# An antibody against the helix and loops of HlyU

The site on the transcriptional activator HlyU, from a Gammaproteobacteria bacterium, posed a problem of mixed chemistry. One helix presented acidic, aliphatic, polar and basic side chains in close succession, while neighbouring loops mixed hydrophobic groups with exposed backbone. An antibody Fv had to cover this surface while compensating polar groups for the water it displaced.

Target sequence, possibly a single domain: MSFLKNLFGSGRAKVNKKEAVTYKGFAIQPCPKNVAHGWTTEAVITFERDGQTQTHRFIRADISFSREDAVDLTLNKVQTMIDSMGEKSFRD

Starting antibody: VH: QVQLVQSGAEVKKPGSSVKVSCKASGYTFINYYINWVRQAPGQGLEWMGRIFPYRGAADYNGKFKGRVTITADKSTSTAYMELSSLRSEDTAVYYCARVDDDSPALAYWGQGTLVTVSS VL: DIVMTQTPLSLPVTPGEPASISCRSSKSIVNYLGGNELYWYLQKPGQSPQLLIYQISNRASGVPDRFSGSGSGTDFTLKISRVEAEDVGVYYCAQSLGPSYTFGGGTKVEIK

Predicted starting complex, target first:
């Protein structure tokens, strides 16, 4: 709980934990933000590597008109990235 | 690889409707926006709208609101654009285009569908 | 609405010479991450448009390095360092800041 809050910033993240998905060992939490032209394509991704929890932000430039579209677009993009690159997606 | 194959050319009378299809292959259809862009003869490119097939949600250029309906059929991986109340000014080549993996860039384009509106 | 204005409308060139195309946006196209959502497309004669440059200066796959994009604020430029016969066609800039797209009016590059 506290760890995810720190990643999303101090109390300002618009997070719905029911939107989180586990995919091939990766925990994907969508966290779109409302900006001037709609909703951002953002998530926090966590997984275990060598006994340590890894945490990475996923951000793309796509903007959706609705939050629900942004959540589903984000999940689809993260899953596609994991399918093509696996853990290599998060070397940086 | 990624292909977008559109339906064939059409000749229409003013006041009628046209429905252009865009069959996608080589990727997971429901994961990407499909955009519709038209080009009148000798003119530039004009964005008409887009659809997110996973949700069936469409966004429209306000210029066309009320005359354009964009839909998708997940079972056939096909997007559709229907333009109603056709006018001679609607004579154009109509393109479908898919966004890039990492950005909103229109990375993949169909071959285009000529729609001619004449009396 | 964001208007994209291109100049020139027509650009006849001699093969081997440079070409430069200007694009201006009526408003900022900077996204929430500070990047510019400025894109270039090429439409060769009889073909569909193809992506050339994304986010000001990044060449799409397979695009030769004689094409370069630059710009800041609301002013953007596409340069071709040495025009080749295969470069003829109409060049469009576009913005994709939000869900919608706006294209410039196009610049026709042709061999004189």
């Amino acid at each position: 709980m506290s760890f995810l809050k720190n990643l999303f910033g101090s109390g300002r993240a618009k997070v719905n934990k029911k939107e989180a998905v586990t995919y091939k060992g990766f925990a994907i939490q969508p966290c779109p933000k409302n900006v001037a032209h709609g909703w951002t394509t953002e998530a926090v991704i966590t997984f275990e590597r060598d006994g340590q929890t890894q945490t990475h932000r996923f951000i793309r430039a796509d903007i959706s008109f609705s939050r629900e579209d942004a959540v589903d677009l984000t999940l689809n993009k993260v899953q596609t990235m994991i399918d093509s690159m696996g853990e290599k997606s998060f070397r940086d | 690889q990624v292909q977008l194959v559109q339906s064939g050319a059409e000749v229409k009378k003013p006041g009628s409707s046209v429905k252009v299809s865009c069959k996608a292959s080589g990727y997971t259809f429901i994961n990407y926006y499909i955009n519709w862009v038209r080009q009148a003869p000798g003119q530039g490119l004009e964005w008409m709208g887009r659809i997110f097939p996973y949700r069936g949600a469409a966004d429209y250029n306000g210029k066309f609101k009320g005359r354009v309906t964009i839909t998708a059929d997940k079972s056939t991986s096909t997007a559709y654009m229907e333009l109603s109340s056709l006018r001679s000014e609607d004579t154009a080549v109509y393109y479908c285009a898919r966004v890039d993996d990492d950005s909103p860039a229109l990375a993949y384009w169909g071959q285009g569908t000529l729609v001619t509106v004449s009396s | 609405d964001i208007v994209m204005t291109q100049t020139p409308l027509s650009l006849p060139v001699t093969p081997g010479e440079p070409a430069s195309i200007s694009c201006r946006s009526s408003k900022s196209i900077v996204n929430y991450l500070g990047g510019n959502e400025l894109y270039w497309y090429l439409q060769k004669p009889g073909q569909s448009p193809q992506l050339l440059i994304y986010q000001i200066s990044n060449r799409a796959s397979g695009v030769p390095d004689r094409f370069s994009g630059s710009g800041s604020g609301t002013d953007f430029t596409l340069k071709i360092s040495r025009v080749e016969a295969e470069d003829v066609g109409v060049y469009y800039c576009a913005q994709s800041l939000g869900p919608s797209y706006t294209f410039g009016g196009g610049t026709k590059v042709e061999i004189k």

All structures and binding changes described here were computed predictions, not experimental observations. Residues are numbered sequentially along each chain, not by an antibody scheme.

At the start, the first two heavy-chain complementarity-determining regions, CDR-H1 and CDR-H2, lay along the target helix from Glu68 to Thr80. CDR-H3 reached target Arg60, Ala61 and Lys77, and the light chain covered a patch including target Val35, His37, Ile63 and Phe65.

## The target helix and its surroundings

The first mutant carried heavy-chain p.Tyr32Phe, at a tyrosine that only grazed target Thr80. It gave a large predicted gain and became the current lead. The phenylalanine merely brushed target Leu73 and Lys77, but the backbones of heavy-chain Ile30 and Asn31 gained hydrogen bonds to target Asn76 and Lys77, respectively. Heavy-chain Asn31 lost its bond to target Asn76, and CDR-H3 its links to target Lys77 and Arg60. Removing the hydroxyl probably let CDR-H1 settle differently against the helix.

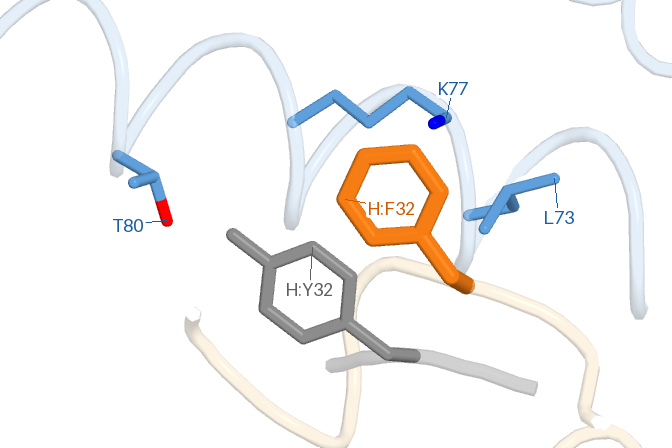
Heavy-chain p.Tyr32Phe, with the old side chain gray, the new one orange, and target Leu73, Lys77 and Thr80 blue. Dashes in these pictures mark polar contacts in a single prediction; the text goes by what most predictions agree on, which may be fewer bonds.

Heavy-chain p.Asn31Gln lengthened a residue that lay against target Asn76 and hydrogen-bonded to Lys77 and Thr80. The mutant scored far below the current lead. Glutamine kept the Thr80 bond but lost Lys77, and heavy-chain Ile30 released target Asn76. An extra methylene apparently disturbed the loop, although the amide was conserved.

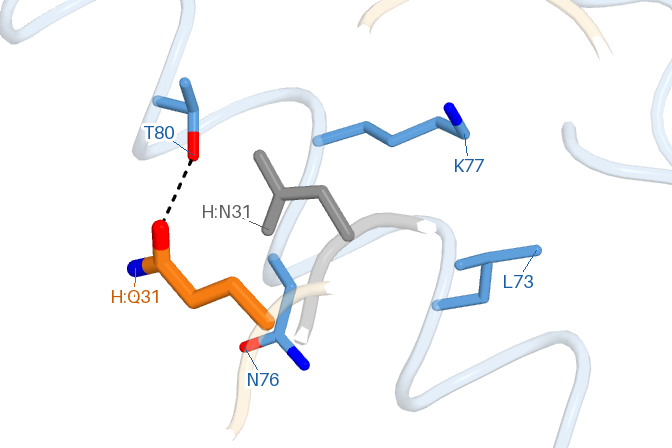
Heavy-chain p.Asn31Gln beside target Asn76, Lys77 and Thr80.

Heavy-chain p.Phe32Tyr came with light-chain p.Gly34Asn, p.Ala60Gln and p.Leu97Ser. The phenylalanine had brushed the helix and the leucine had rested on target His37; the others lacked steady contacts. Binding was predicted to be much weaker. Light-chain Asn34 reached target Val35 and light-chain Ser97 hydrogen-bonded to His37, but heavy-chain Ile30 lost target Asn76. The restored hydroxyl was a plausible cause, though the other replacements could have contributed.

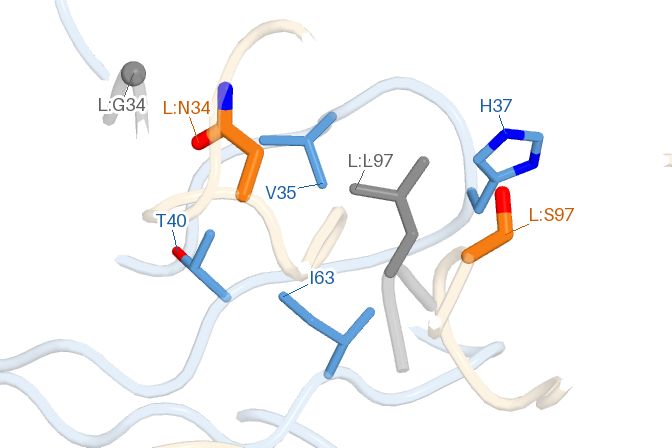
Light-chain p.Leu97Ser and p.Gly34Asn with target Val35, His37, Thr40 and Ile63.

Heavy-chain p.Tyr33Trp replaced a ring that leaned on target Leu73 and hydrogen-bonded to Ser64. A large predicted loss followed. The antibody could not be placed reliably, so any explanation was tentative: tryptophan lacked the hydroxyl and may have been too broad.

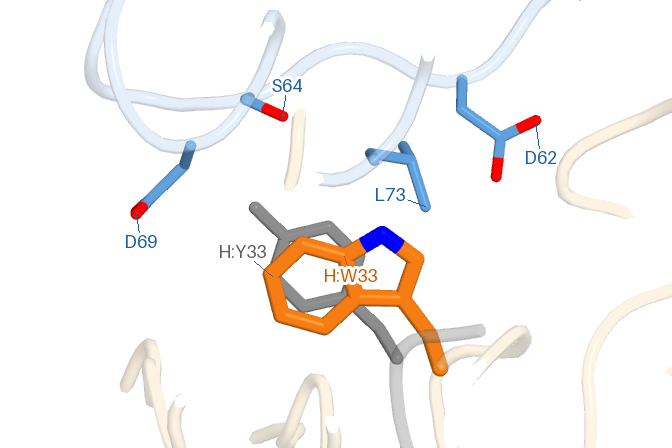
Heavy-chain p.Tyr33Trp among target Asp62, Ser64, Asp69 and Leu73.

Heavy-chain p.Phe52Val changed the residue covering target Asp69, Asp72 and Leu73. This mutant was predicted to bind far worse. Valine made only glancing contact with Asp69, suggesting that a short, branched group could not span the surface covered by a flat ring.

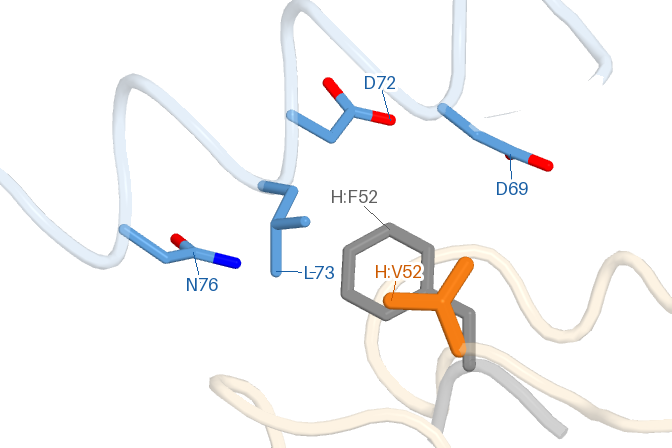
Heavy-chain p.Phe52Val facing target Asp69, Asp72 and Leu73.

The next mutant combined heavy-chain p.Thr28His, p.Asn31Tyr, p.Phe32Met and p.Ala57Asn. The original asparagine had engaged target Asn76, Lys77 and Thr80, while the other residues skimmed the helix. The combination scored far below the current lead. Tyrosine bonded to target Asn76 and Gln79, methionine lay against Lys77 and Thr80, and the new asparagine bonded to Asp69; histidine found no steady partner. Heavy-chain Ile30 again lost its hold, so the new contacts may have cost the loop its fit.

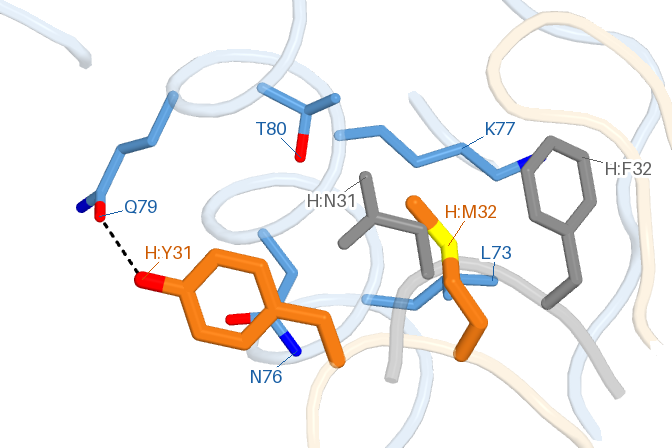
Heavy-chain p.Asn31Tyr and p.Phe32Met with target Asn76, Lys77, Gln79 and Thr80.

Heavy-chain p.Asn31Ser put a smaller polar residue at the position bonded to target Lys77 and Thr80. It was predicted to weaken binding greatly. Serine retained only its packing against target Asn76. With both longer and shorter side chains disfavored, asparagine seemed to supply the appropriate reach.

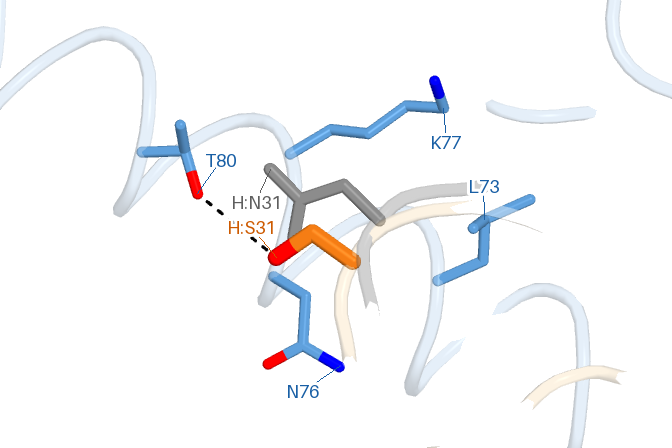
Heavy-chain p.Asn31Ser near target Asn76, Lys77 and Thr80.

## The light-chain edge

Light-chain p.Tyr32His exchanged the ring resting on target Val35 and Thr40. The mutant was predicted to bind more weakly. Histidine kept Thr40, reached target Ala61 and bonded to the Arg60 backbone, but left Val35. Reduced hydrophobic cover may have mattered, as may the accompanying loss of the CDR-H1 backbone bonds.

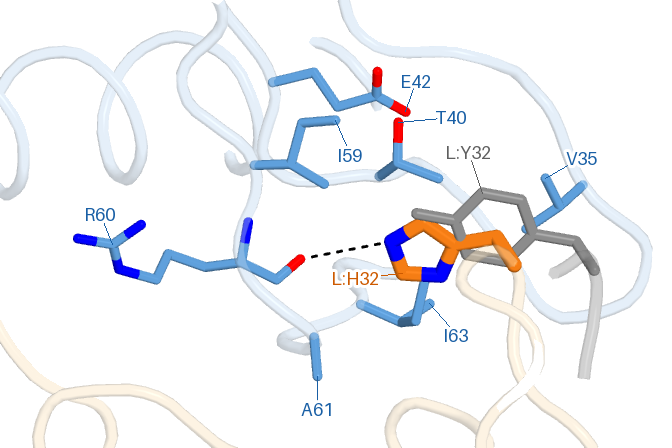
Light-chain p.Tyr32His with target Val35, Thr40, Arg60 and Ala61.

Light-chain p.Ser96Gly altered a CDR-L3 residue with no persistent target contact. The result was a predicted loss. Glycine made no contact either, yet the heavy chain returned toward its starting hydrogen bonds. Greater loop flexibility was a possible cause, but local contacts did not explain the result.

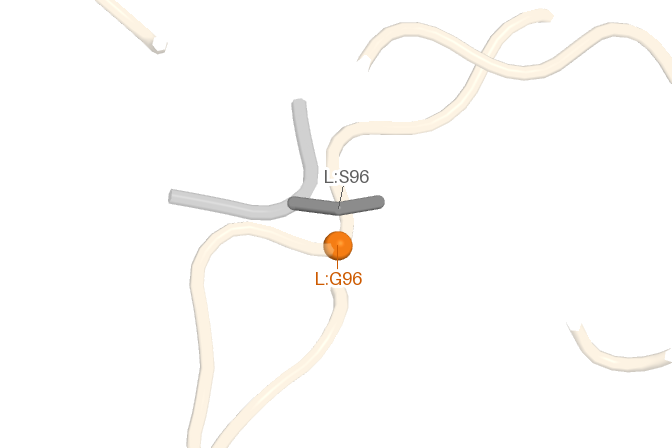
Light-chain p.Ser96Gly, with no target residue close enough to be drawn.

## The middle of the target helix

Heavy-chain p.Asn31Met, p.Phe32Pro, p.Tyr33Gln and p.Phe52Glu together changed residues contacting target Ser64 and the helix from Asp69 to Thr80. The mutant scored far below the current lead and yielded no dependable bound structure. Lost aromatic surface, a proline-constrained backbone and a carboxylate near target aspartates were all plausible causes that could not be separated.

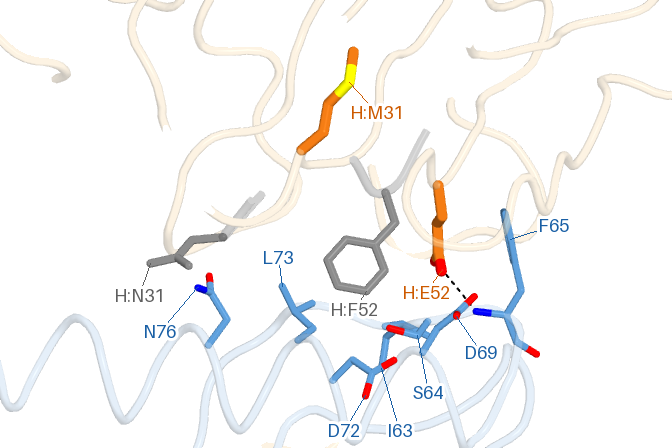
Heavy-chain p.Phe52Glu and p.Asn31Met with target Asp69, Asp72, Leu73 and Asn76.

Heavy-chain p.Ile30Glu introduced a charge where isoleucine had nestled against target Asn76 and bonded to it through the backbone. Predicted binding fell sharply. Glutamate scarcely reached Asn76, heavy-chain Asn31 lost target Lys77, and heavy-chain Tyr33 lost its bond to target Ser64. The isoleucine side chain had probably helped position the whole loop.

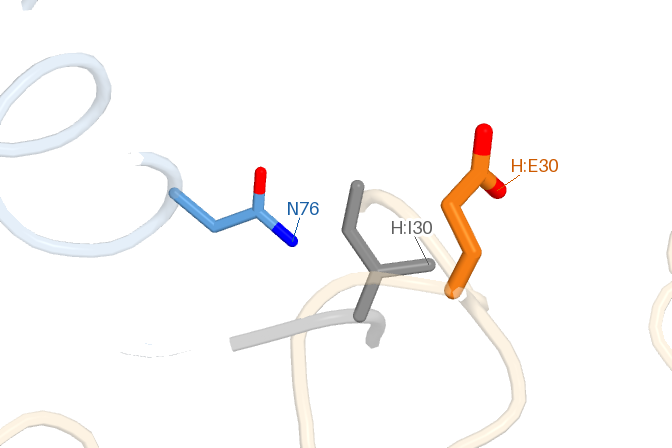
Heavy-chain p.Ile30Glu beside target Asn76.

Heavy-chain p.Tyr54Leu replaced a ring spanning target Asp72 and Asn76. It produced a large predicted loss. Leucine held only Asp72, and the CDR-H1 backbone bonds disappeared. Hydrophobicity alone seemed insufficient, perhaps because the ring also supported the arrangement around target Asn76.

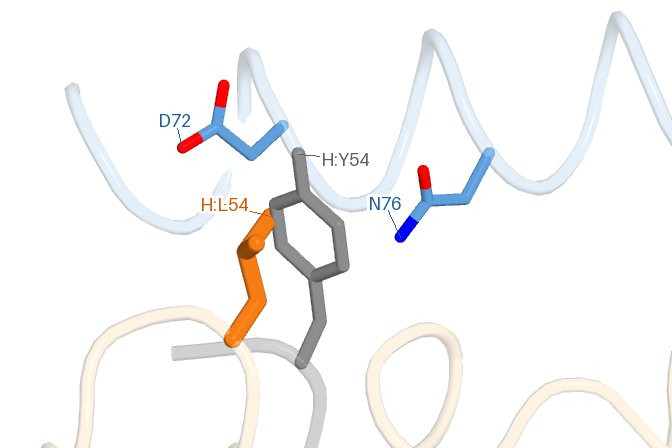
Heavy-chain p.Tyr54Leu against target Asp72 and Asn76.

## The target loops and the acidic patch

Heavy-chain p.Pro104Arg was combined with light-chain p.Tyr32Arg, p.Leu97Ser and p.Pro99Tyr. The heavy-chain proline had grazed target Ala61, while the light-chain residues covered target Val35, Thr40, His37, Ile63 and Phe65. Predicted binding was essentially unchanged, and the current lead was retained. Heavy-chain Arg104 settled against Ala61, but of the new light-chain residues only tyrosine made firm contact, with His37. Gains in one region may have offset losses in the other.

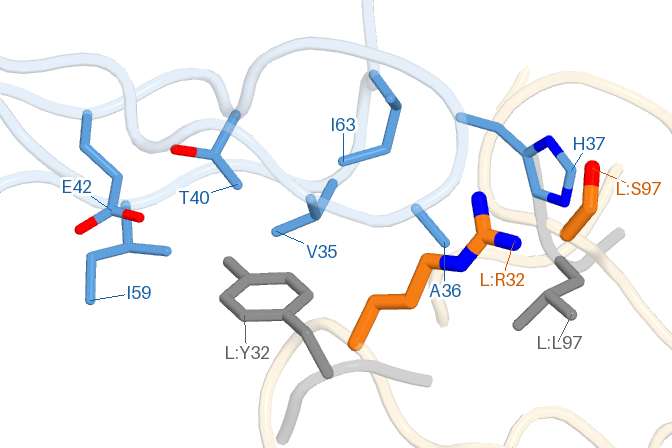
Light-chain p.Tyr32Arg and p.Leu97Ser with target Val35, His37 and Thr40.

Heavy-chain p.Arg55Asn changed a residue that lay along target Glu68 and formed salt bridges with Asp69 and Asp72. The mutant was predicted to bind far more weakly, and its binding geometry was uncertain. A short, neutral amide presumably could not substitute for a long, positive side chain over clustered carboxylates.

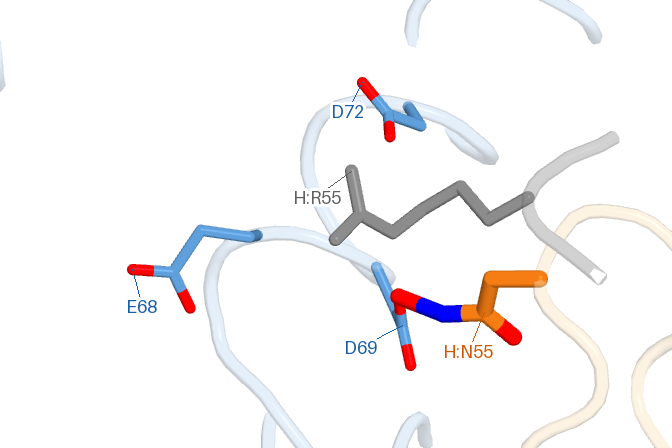
Heavy-chain p.Arg55Asn facing target Glu68, Asp69 and Asp72.

Heavy-chain p.Asp102Trp accompanied light-chain p.Tyr32Ile, p.Leu97Asp and p.Gly98Leu. Aspartate had lightly touched target Arg60 and Ala61, tyrosine had covered Val35 and Thr40, and leucine and, marginally, glycine had met His37. The mutant scored about level with the current lead and was not kept. Tryptophan lay against target Arg60, the new aspartate retained His37, and isoleucine and the new leucine reached Ile63. Light-chain Pro99 lost target His37 and Ile63, suggesting that packing had merely been redistributed.

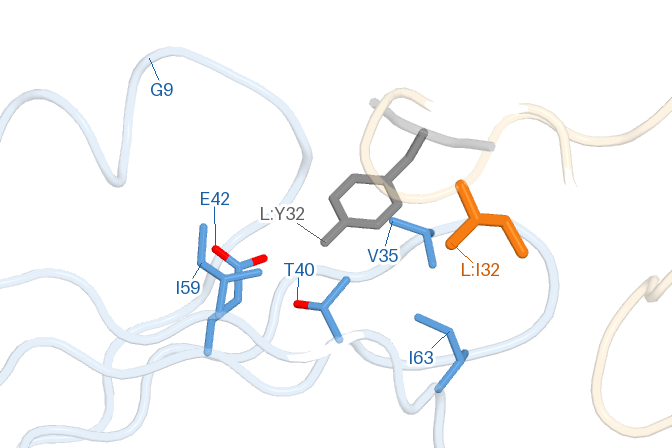
Light-chain p.Tyr32Ile with target Val35, Thr40 and Ile63.

Heavy-chain p.Asn31Asp, p.Phe52His and p.Tyr54Thr changed residues lining the target helix, while light-chain p.Pro99Asp in the same mutant changed one contacting target His37, Ile63 and Phe65. The predicted loss was large, and no trustworthy complex emerged. Reducing aromatic cover and placing charge beside hydrophobic groups might both have contributed.

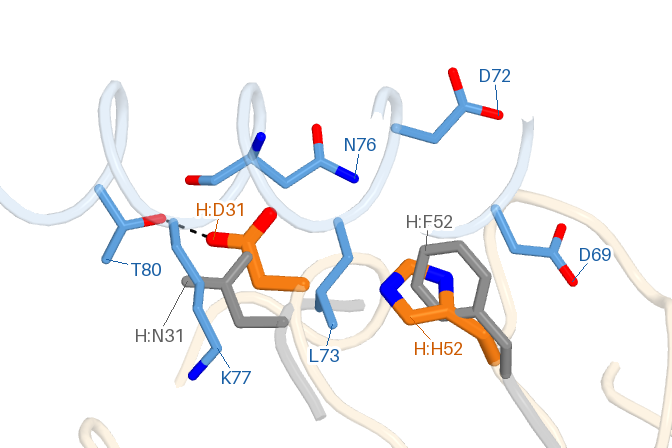
Heavy-chain p.Asn31Asp and p.Phe52His with target Asp69, Asp72, Asn76 and Lys77.

## CDR-H3 and the neighbouring loops

Heavy-chain p.Pro104Arg was then made alone, at the proline that skimmed target Ala61. It was predicted to strengthen binding, and this mutant became the current lead. Arginine packed against Ala61 and hydrogen-bonded to its backbone. Heavy-chain Asp101 also bonded to that backbone and met target Arg60, while heavy-chain Tyr33 reached target Asp62. Unlike proline, arginine could donate hydrogen bonds, which probably suited this exposed loop.

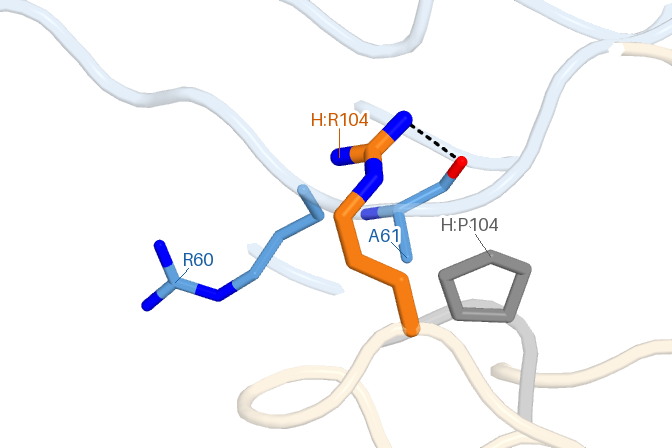
Heavy-chain p.Pro104Arg beside target Arg60 and Ala61.

On that background, heavy-chain p.Ala57Thr and p.Val99Leu joined light-chain p.Ser96Gly and p.Pro99Phe. Alanine had brushed target Asp69, valine had brushed Ala61 and Asp62, serine had no steady partner, and proline had covered His37, Ile63 and Phe65. The mutant was predicted to bind more tightly and became the current lead. Threonine hydrogen-bonded to target Asp69, leucine pressed against Ala61, and phenylalanine covered His37 and Phe65, while glycine remained out of contact. Heavy-chain Tyr33 and Asp59 lost target Asp62 and Phe65, respectively. Larger side chains may have filled gaps, but none could be credited individually, and the glycine replacement had been unfavorable alone in the earlier lead.

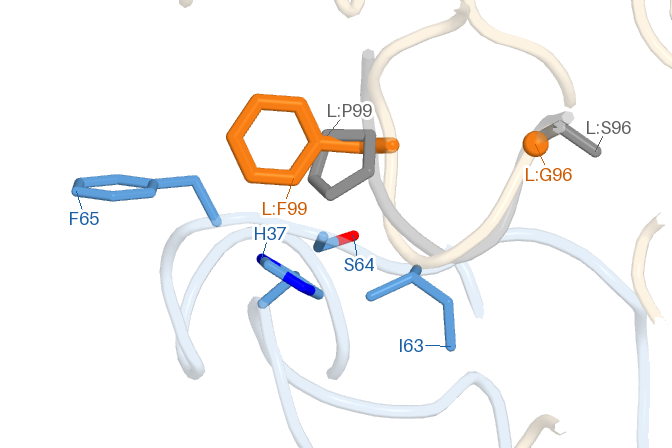
Light-chain p.Pro99Phe and p.Ser96Gly with target His37, Ile63, Ser64 and Phe65.

## The whole interface

This last mutant was the best design overall, with a confidently modelled interface and a large predicted gain over the start. It carried heavy-chain p.Tyr32Phe, p.Ala57Thr, p.Val99Leu and p.Pro104Arg, together with light-chain p.Ser96Gly and p.Pro99Phe.

Final antibody: VH: QVQLVQSGAEVKKPGSSVKVSCKASGYTFINFYINWVRQAPGQGLEWMGRIFPYRGTADYNGKFKGRVTITADKSTSTAYMELSSLRSEDTAVYYCARLDDDSRALAYWGQGTLVTVSS VL: DIVMTQTPLSLPVTPGEPASISCRSSKSIVNYLGGNELYWYLQKPGQSPQLLIYQISNRASGVPDRFSGSGSGTDFTLKISRVEAEDVGVYYCAQGLGFSYTFGGGTKVEIK

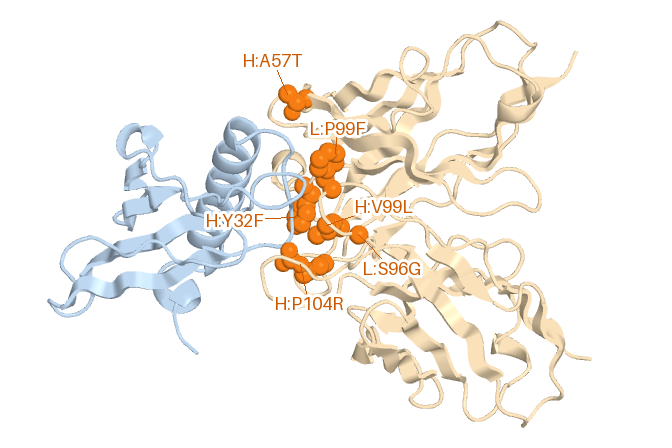
The final complex, with the target pale blue, the antibody pale orange and side chains differing from the start as orange spheres.

Along the target helix, the predictions favored heavy-chain Ile30 and Asn31 against target Asn76, Lys77 and Thr80, with phenylalanine rather than tyrosine at heavy-chain position 32. They also favored the rings of heavy-chain Tyr33, Phe52 and Tyr54, and the positive charge of heavy-chain Arg55 over target Asp69 and Asp72. At target Ala61, they preferred hydrogen-bonding heavy-chain Arg104 to proline. Small, polar heavy-chain Thr57 and hydrophobic heavy-chain Leu99 and light-chain Phe99 were supported only in combination.

The light-chain surface appeared more tolerant, although tyrosine scored above histidine at its position 32. The changes to avoid, by these predictions, were resizing heavy-chain Asn31, making heavy-chain Ile30 acidic, enlarging heavy-chain Tyr33, exchanging the CDR-H2 rings for aliphatic groups, and removing the arginine from the target's acidic patch.